The target is a methyltransferase from Endozoicomonas, or possibly one domain of it: MAIIDILPSNLSGNVMELGCGWGHLIPMLREKYPDNKIEFWERSPIPATFTRVVYGIDVKRKDFFDANYSNAELIICYLFPDGMKRIETDIIPQLPKGCWVLTHTFSLSGRKPVQVIKADDLYKTPVYLYQIL

The starting binder is an antibody Fv, with a heavy (VH) and a light (VL) variable domain: VH: EVQLQESGPSLVKPSQTLSLTCSVTGDSVDSDDWSWIRKFPGNKLEYMGYILYTGSTDYHPSLKSRISITRDTSKNQHYLQLSSVTTEDTATYYCANTRGEYWGEGTLVTVSA VL: DIVLTQSPATLSVTPGDSVSLSCRASQSVNKNLHWYQQKSHESPRLLIKYVSILESGIPSRFSGSGSGTDFTLSINSVETEDFGMYFCQQRFDGQRTFGGGTKLEIK

Numbering runs sequentially along each chain, and residues without a VH or VL label belong to the target. Nothing here has been assayed: all structures and all effects on binding are computed predictions.

The site is rich in charge. VH faces the basic loop residues Arg43 and Lys62, along with Asp63 and the helical Arg86. VL meets the loop carrying Asp63, Asp66 and Asn68, and a helical patch formed by Asp90, Pro93 and Gln94. Each step tests a mutation on the incumbent, the best design so far.

The first step is VL Gly94Asn, in CDR-L3, where the glycine only grazes Asp66. If this mutation is introduced, the predicted verdict for binding is impairment. The variant has no reliable pose, so its contacts are unknown. The loop may need glycine's flexibility or lack room for a side chain.

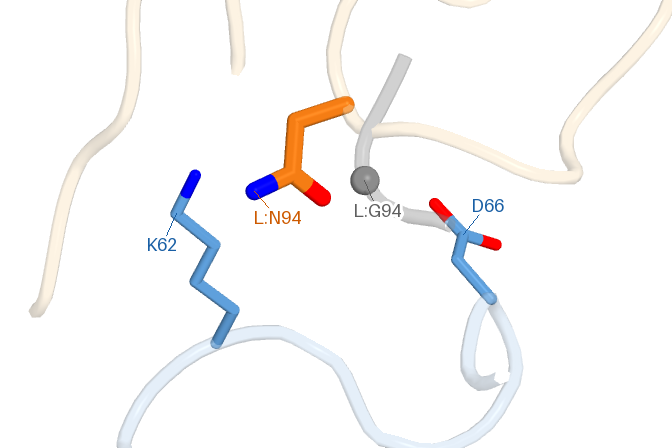
VL Gly94Asn, overlaid on the incumbent's pose near Lys62 and Asp66, with the old side chain gray, the new one orange and target residues blue, as in all close-ups. The close-ups each come from a single predicted structure, whose polar contacts are dashed; the text counts only contacts that most of the models share.

VL Arg91Val alters another CDR-L3 residue that makes only slight contact with Asp66. Its computed effect on binding, judged against the incumbent, is a reduction. The complex cannot be modelled with confidence. A short, nonpolar valine plausibly suits this acidic loop less well than a long, positive arginine.

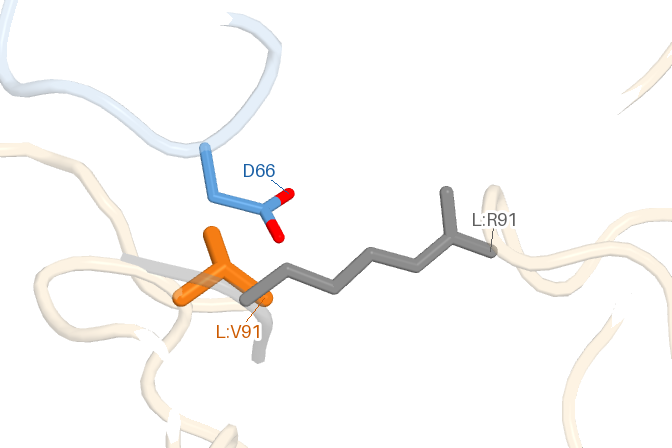
VL Arg91Val beside Asp66.

VL Asn32Arg replaces a CDR-L1 residue that brushes Phe65, Asp66 and Gln94. Taken on its own, the mutation is predicted to disfavor binding. No dependable pose emerges. Although a positive charge might seem to complement Asp66, arginine may be too long for the space.

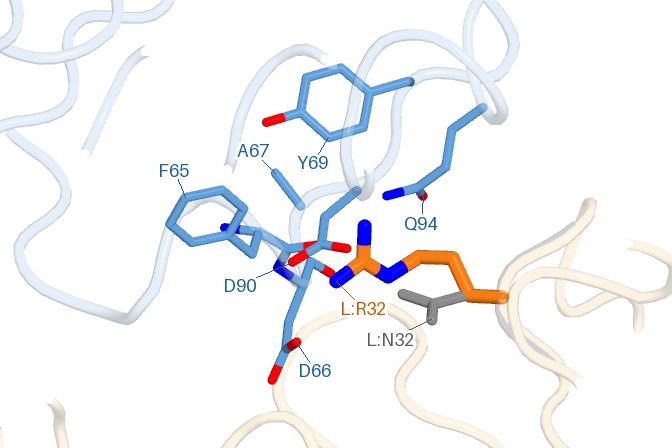
VL Asn32Arg, overlaid on the incumbent's pose among Phe65, Asp66, Ala67, Tyr69, Asp90 and Gln94.

The next step, VH Thr54Leu, is in CDR-H2. The threonine hydrogen-bonds to the backbone of Arg43 and rests against Arg43 and Ser44. Following the mutation, modelled binding is reduced, and the binder's placement becomes uncertain. Leucine is larger and has no hydroxyl, so it probably cannot reproduce threonine's close polar fit.

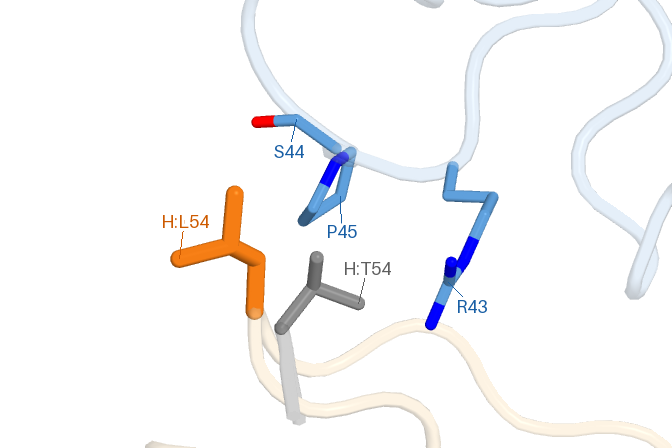
VH Thr54Leu near Arg43, Ser44 and Pro45.

VL Phe92Tyr adds a hydroxyl to the CDR-L3 ring that lies against Asn68. In this variant, predicted affinity decreases relative to the incumbent. There is no trustworthy pose, and the original contact does not explain why so conservative a change is costly.

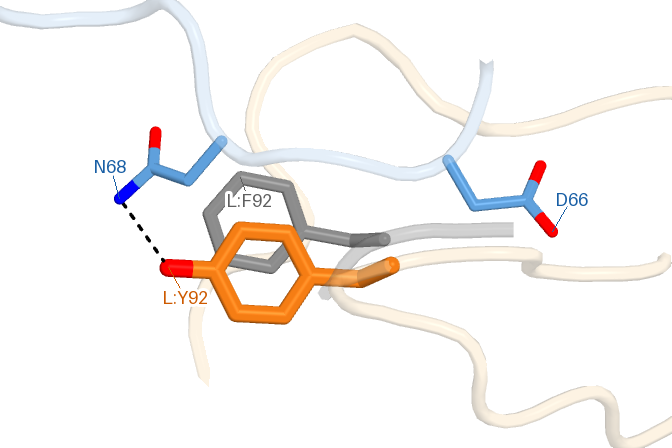
VL Phe92Tyr near Asp66 and Asn68.

VL Tyr50His changes a CDR-L2 residue that hydrogen-bonds to the backbone of Asp90 and packs against Asp90 and Gln94. Once it is introduced, the Fv is expected to be a weaker binder. The pose is again unresolved, but the smaller imidazole may cover the helical patch less effectively.

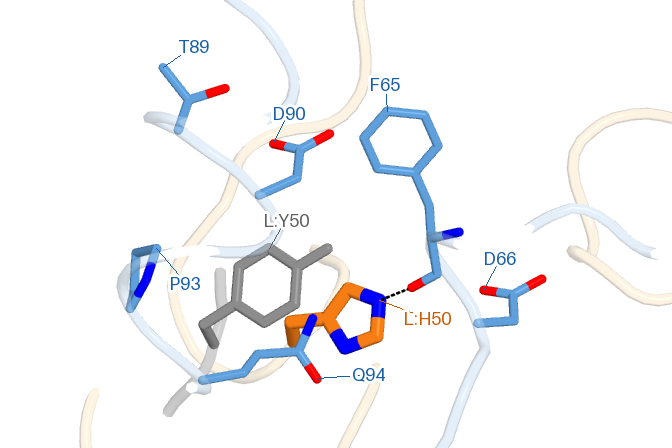
VL Tyr50His with Phe65, Asp66, Thr89, Asp90, Pro93 and Gln94.

VH Tyr53Asp replaces a CDR-H2 ring that leans on Arg43. With this mutation, the predicted verdict for binding is a large improvement. The aspartate forms a salt bridge with Arg43, suggesting that this arginine is better met by an opposite charge than by an aromatic face. Elsewhere, VL Asn30 leaves Ser70 and hydrogen-bonds to the backbone of Gln94, VL Asp93 gains packing against Asn68, and VH Leu52 loses contact with Asp63. The variant becomes the incumbent.

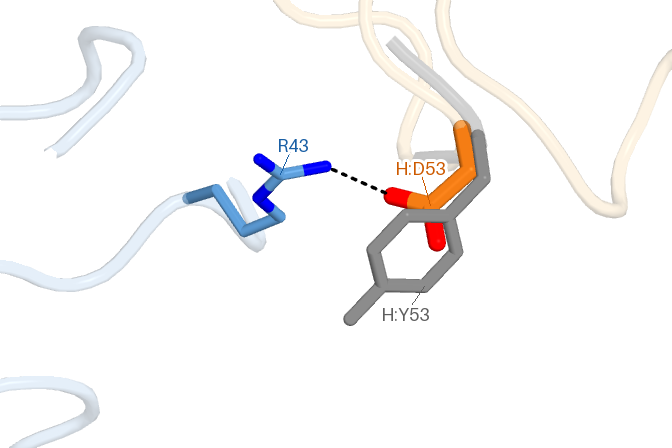
VH Tyr53Asp beside Arg43.

VH Asp33Gly removes a CDR-H1 carboxylate that forms salt bridges with Arg43 and Arg86 but also lies near the like-charged Asp63. The computed effect on binding, judged against the new incumbent, is a reduction. Glycine makes no lasting contact with the target, although VH Leu52 regains Asp63. The attraction to the arginines apparently outweighs any repulsion from Asp63.

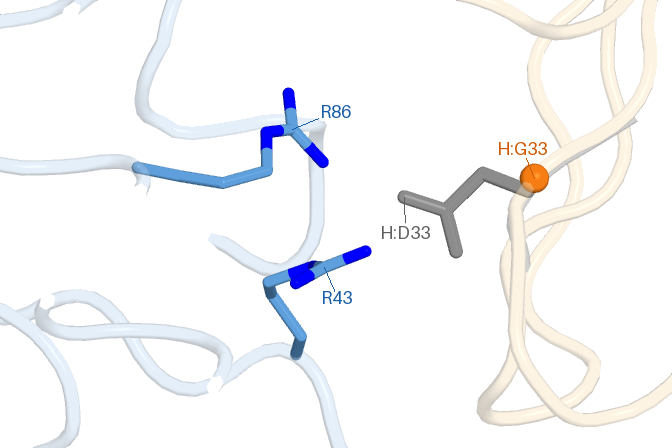
VH Asp33Gly with Arg43 and Arg86.

VL Asn32Glu returns to the asparagine that lightly touches Phe65, Asp66 and Gln94. By itself, this mutation is predicted to disfavor binding strongly. No credible pose is obtained. Since arginine also fares poorly here, a long, charged side chain may be the shared problem, with repulsion from Asp66 perhaps adding to glutamate's penalty.

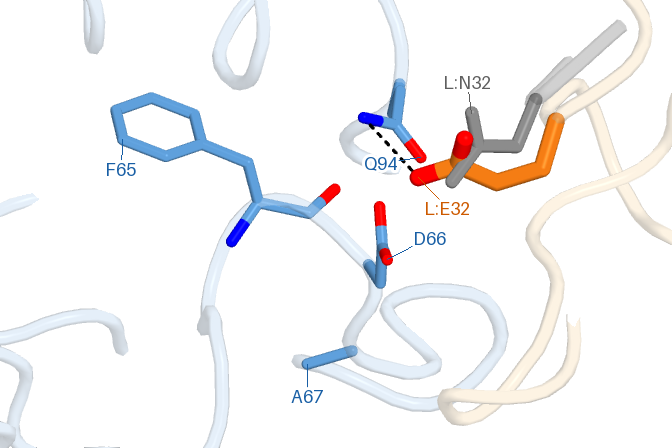
VL Asn32Glu among Phe65, Asp66, Ala67 and Gln94.

VH Thr54Asp puts a carboxylate in place of the threonine that bonds to the Arg43 backbone and packs against Arg43 and Ser44. Following this change, modelled binding is greatly reduced. The aspartate instead touches Pro45 and forms a salt bridge with Arg61, while VL Asn30 returns to Ser70. However, VH Ser56 loses its bond to the Arg43 backbone, and VH Tyr50 loses its hydrogen bond and packing with Asp63. Together with the leucine result, this suggests that threonine holds CDR-H2 in position, a role for which a new salt bridge cannot compensate.

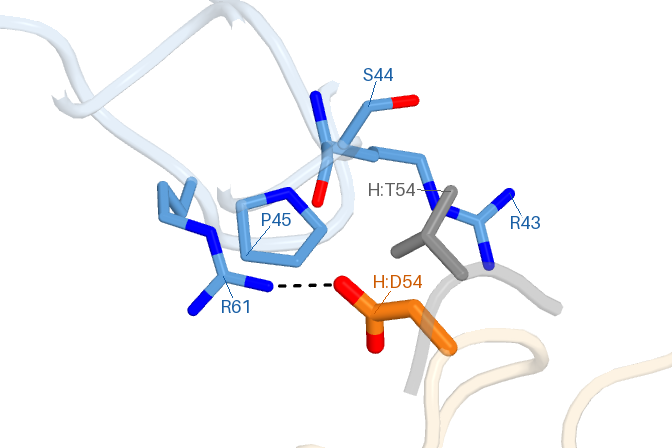
VH Thr54Asp with Arg43, Ser44, Pro45 and Arg61.

VH Ser56Tyr enlarges a CDR-H2 residue that, in the incumbent, hydrogen-bonds to Arg61 and to the backbone of Arg43. The variant's predicted affinity increases relative to the incumbent. Tyrosine gives up those bonds and lies against Arg61 and Lys62, whose long side chains offer a good surface for an aromatic ring. VH Leu52 also regains Asp63, and VL Tyr50 reaches Pro93. The added packing probably more than repays the lost bonds, and the mutation is carried forward.

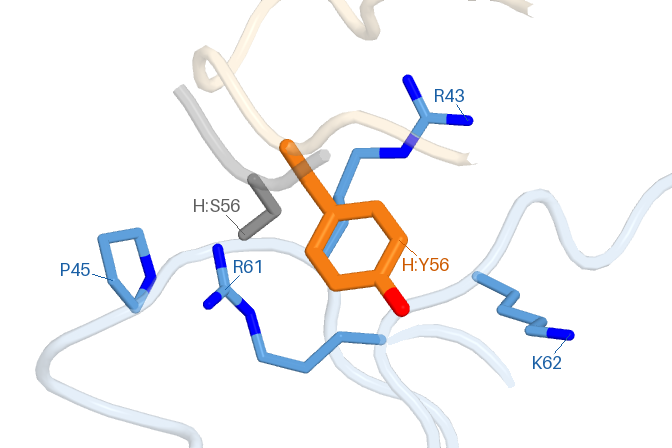
VH Ser56Tyr with Arg43, Pro45, Arg61 and Lys62.

VL Gln95Asp changes a CDR-L3 residue that has no stable contact with the target. Once it is introduced, the Fv is expected to be a tighter binder. The aspartate makes no stable contact either, but other residues adjust. VL Arg91 packs against Asp66, and VL Tyr50 gains a hydrogen bond to the Asp90 side chain. Less favorably, VL Lys49 loses its salt bridge with Asp90, and VH Glu101 comes close to that same acid. The benefit seems indirect, perhaps through the shape of CDR-L3, though the contacts do not establish a cause. This variant is now the incumbent.

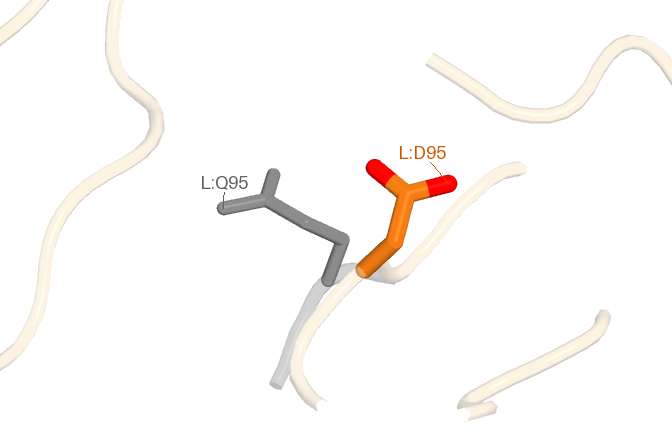
VL Gln95Asp, with no target residue near enough to be drawn.

VL Tyr50His is next tested in this altered background, where the tyrosine hydrogen-bonds to both the backbone and side chain of Asp90 and packs against Asp90, Pro93 and Gln94. The predicted verdict for binding is impairment. Histidine keeps the backbone bond and the packing partners but loses the side-chain bond, while VL Lys49 recovers its salt bridge with Asp90 and VL Asn30 touches Ser70. Histidine was also unfavorable before that side-chain bond appeared, so tyrosine's greater size and reach are the likelier common explanation.

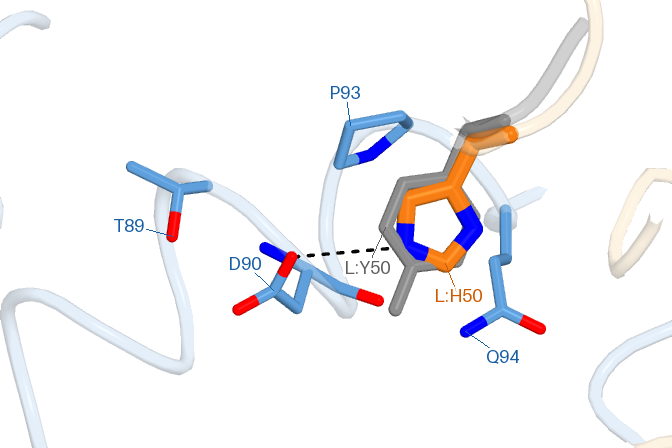
VL Tyr50His against Thr89, Asp90, Pro93 and Gln94.

VH Asp32Asn neutralizes a CDR-H1 residue that forms a salt bridge with Arg86. The computed effect on binding, judged against the incumbent, is about neutral. Asparagine keeps no steady contact, and VL Lys49 now lies near the like-charged Arg86. This salt bridge seems to contribute little overall. The incumbent stays, with its aspartate.

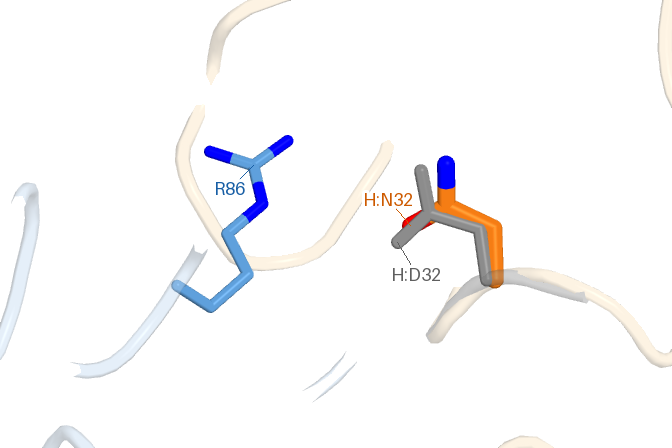
VH Asp32Asn beside Arg86.

VL Asn32Ser shortens a residue that by now hydrogen-bonds to Gln94. Taken on its own, the mutation is predicted to be roughly binding-neutral. Serine only grazes Gln94. The Asp90 side-chain bond of VL Tyr50 and the packing of VL Arg91 on Asp66 are lost, but VL Lys49 pairs with Asp90 again and VH Glu101 moves away from it. These shifts may cancel. Set beside arginine and glutamate, serine suggests that staying small and uncharged matters more here than the bond to Gln94. The incumbent is unchanged.

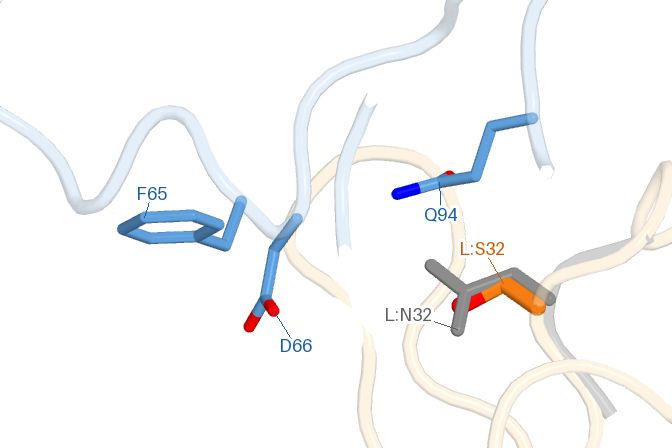
VL Asn32Ser near Phe65, Asp66 and Gln94.

VL Arg91Trp replaces an arginine that now both packs against Asp66 and forms a salt bridge with it. Following the mutation, modelled binding is greatly reduced. Tryptophan scarcely reaches Asp66, VL Tyr50 loses its bond to the Asp90 side chain, and VH Arg99 shifts its packing from Arg86 to Phe65. Both valine and tryptophan remove a positive charge beside the acidic loop, the probable common cost, and the bulky indole may also displace its neighbors.

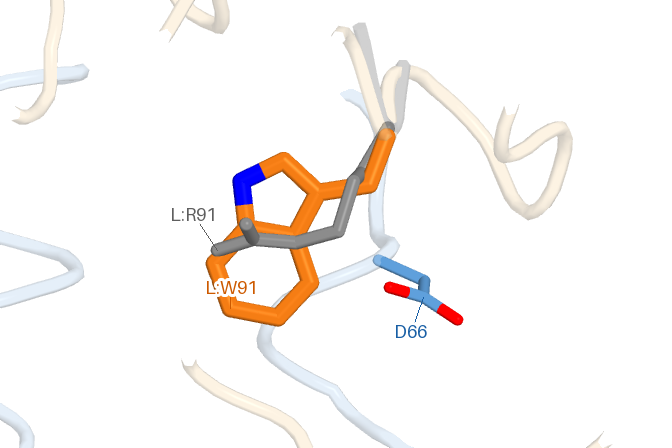
VL Arg91Trp beside Asp66.

The best design overall carries VH Tyr53Asp, VH Ser56Tyr and VL Gln95Asp. It is predicted to bind far better than the starting Fv, and its interface is modelled with confidence. Its sequence is: VH: EVQLQESGPSLVKPSQTLSLTCSVTGDSVDSDDWSWIRKFPGNKLEYMGYILDTGYTDYHPSLKSRISITRDTSKNQHYLQLSSVTTEDTATYYCANTRGEYWGEGTLVTVSA VL: DIVLTQSPATLSVTPGDSVSLSCRASQSVNKNLHWYQQKSHESPRLLIKYVSILESGIPSRFSGSGSGTDFTLSINSVETEDFGMYFCQQRFDGDRTFGGGTKLEIK

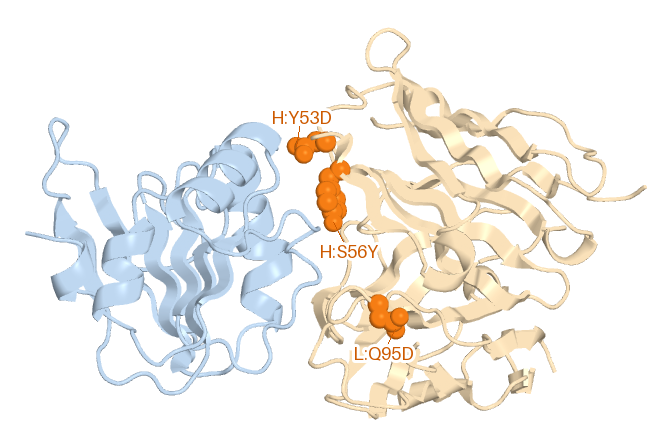
The final complex, with the target pale blue, the binder pale orange and the side chains that differ from the start shown as orange spheres.

For this target, the predictions favor a binder that matches each patch in both charge and size. Arg43 is best met by aspartates at VH 33 and VH 53, with threonine at VH 54 bonding to its backbone. Arg61 and Lys62 favor the broad ring of VH Tyr56 over a serine. The acidic loop calls for positive charge, supplied to Asp66 by VL Arg91, and the helical patch of Asp90, Pro93 and Gln94 favors tyrosine at VL 50. The modelled interface also pairs VH Asp58 with Lys62 and VL Arg96 with Asp63 and Asp66, although neither position was varied.

Within CDR-L3, the predictions favor phenylalanine at VL 92, glycine at VL 94, whose backbone bonds to that of Asp66 in the final design, and aspartate at VL 95, away from direct contact. They tolerate asparagine at VH 32 and a small, neutral polar residue at VL 32. They argue against long, charged side chains at VL 32, hydrophobic replacements for VL Arg91, histidine at VL 50, removal of the VH Asp33 side chain, and exchanging VH Thr54 for leucine or aspartate, even when the exchange creates a salt bridge.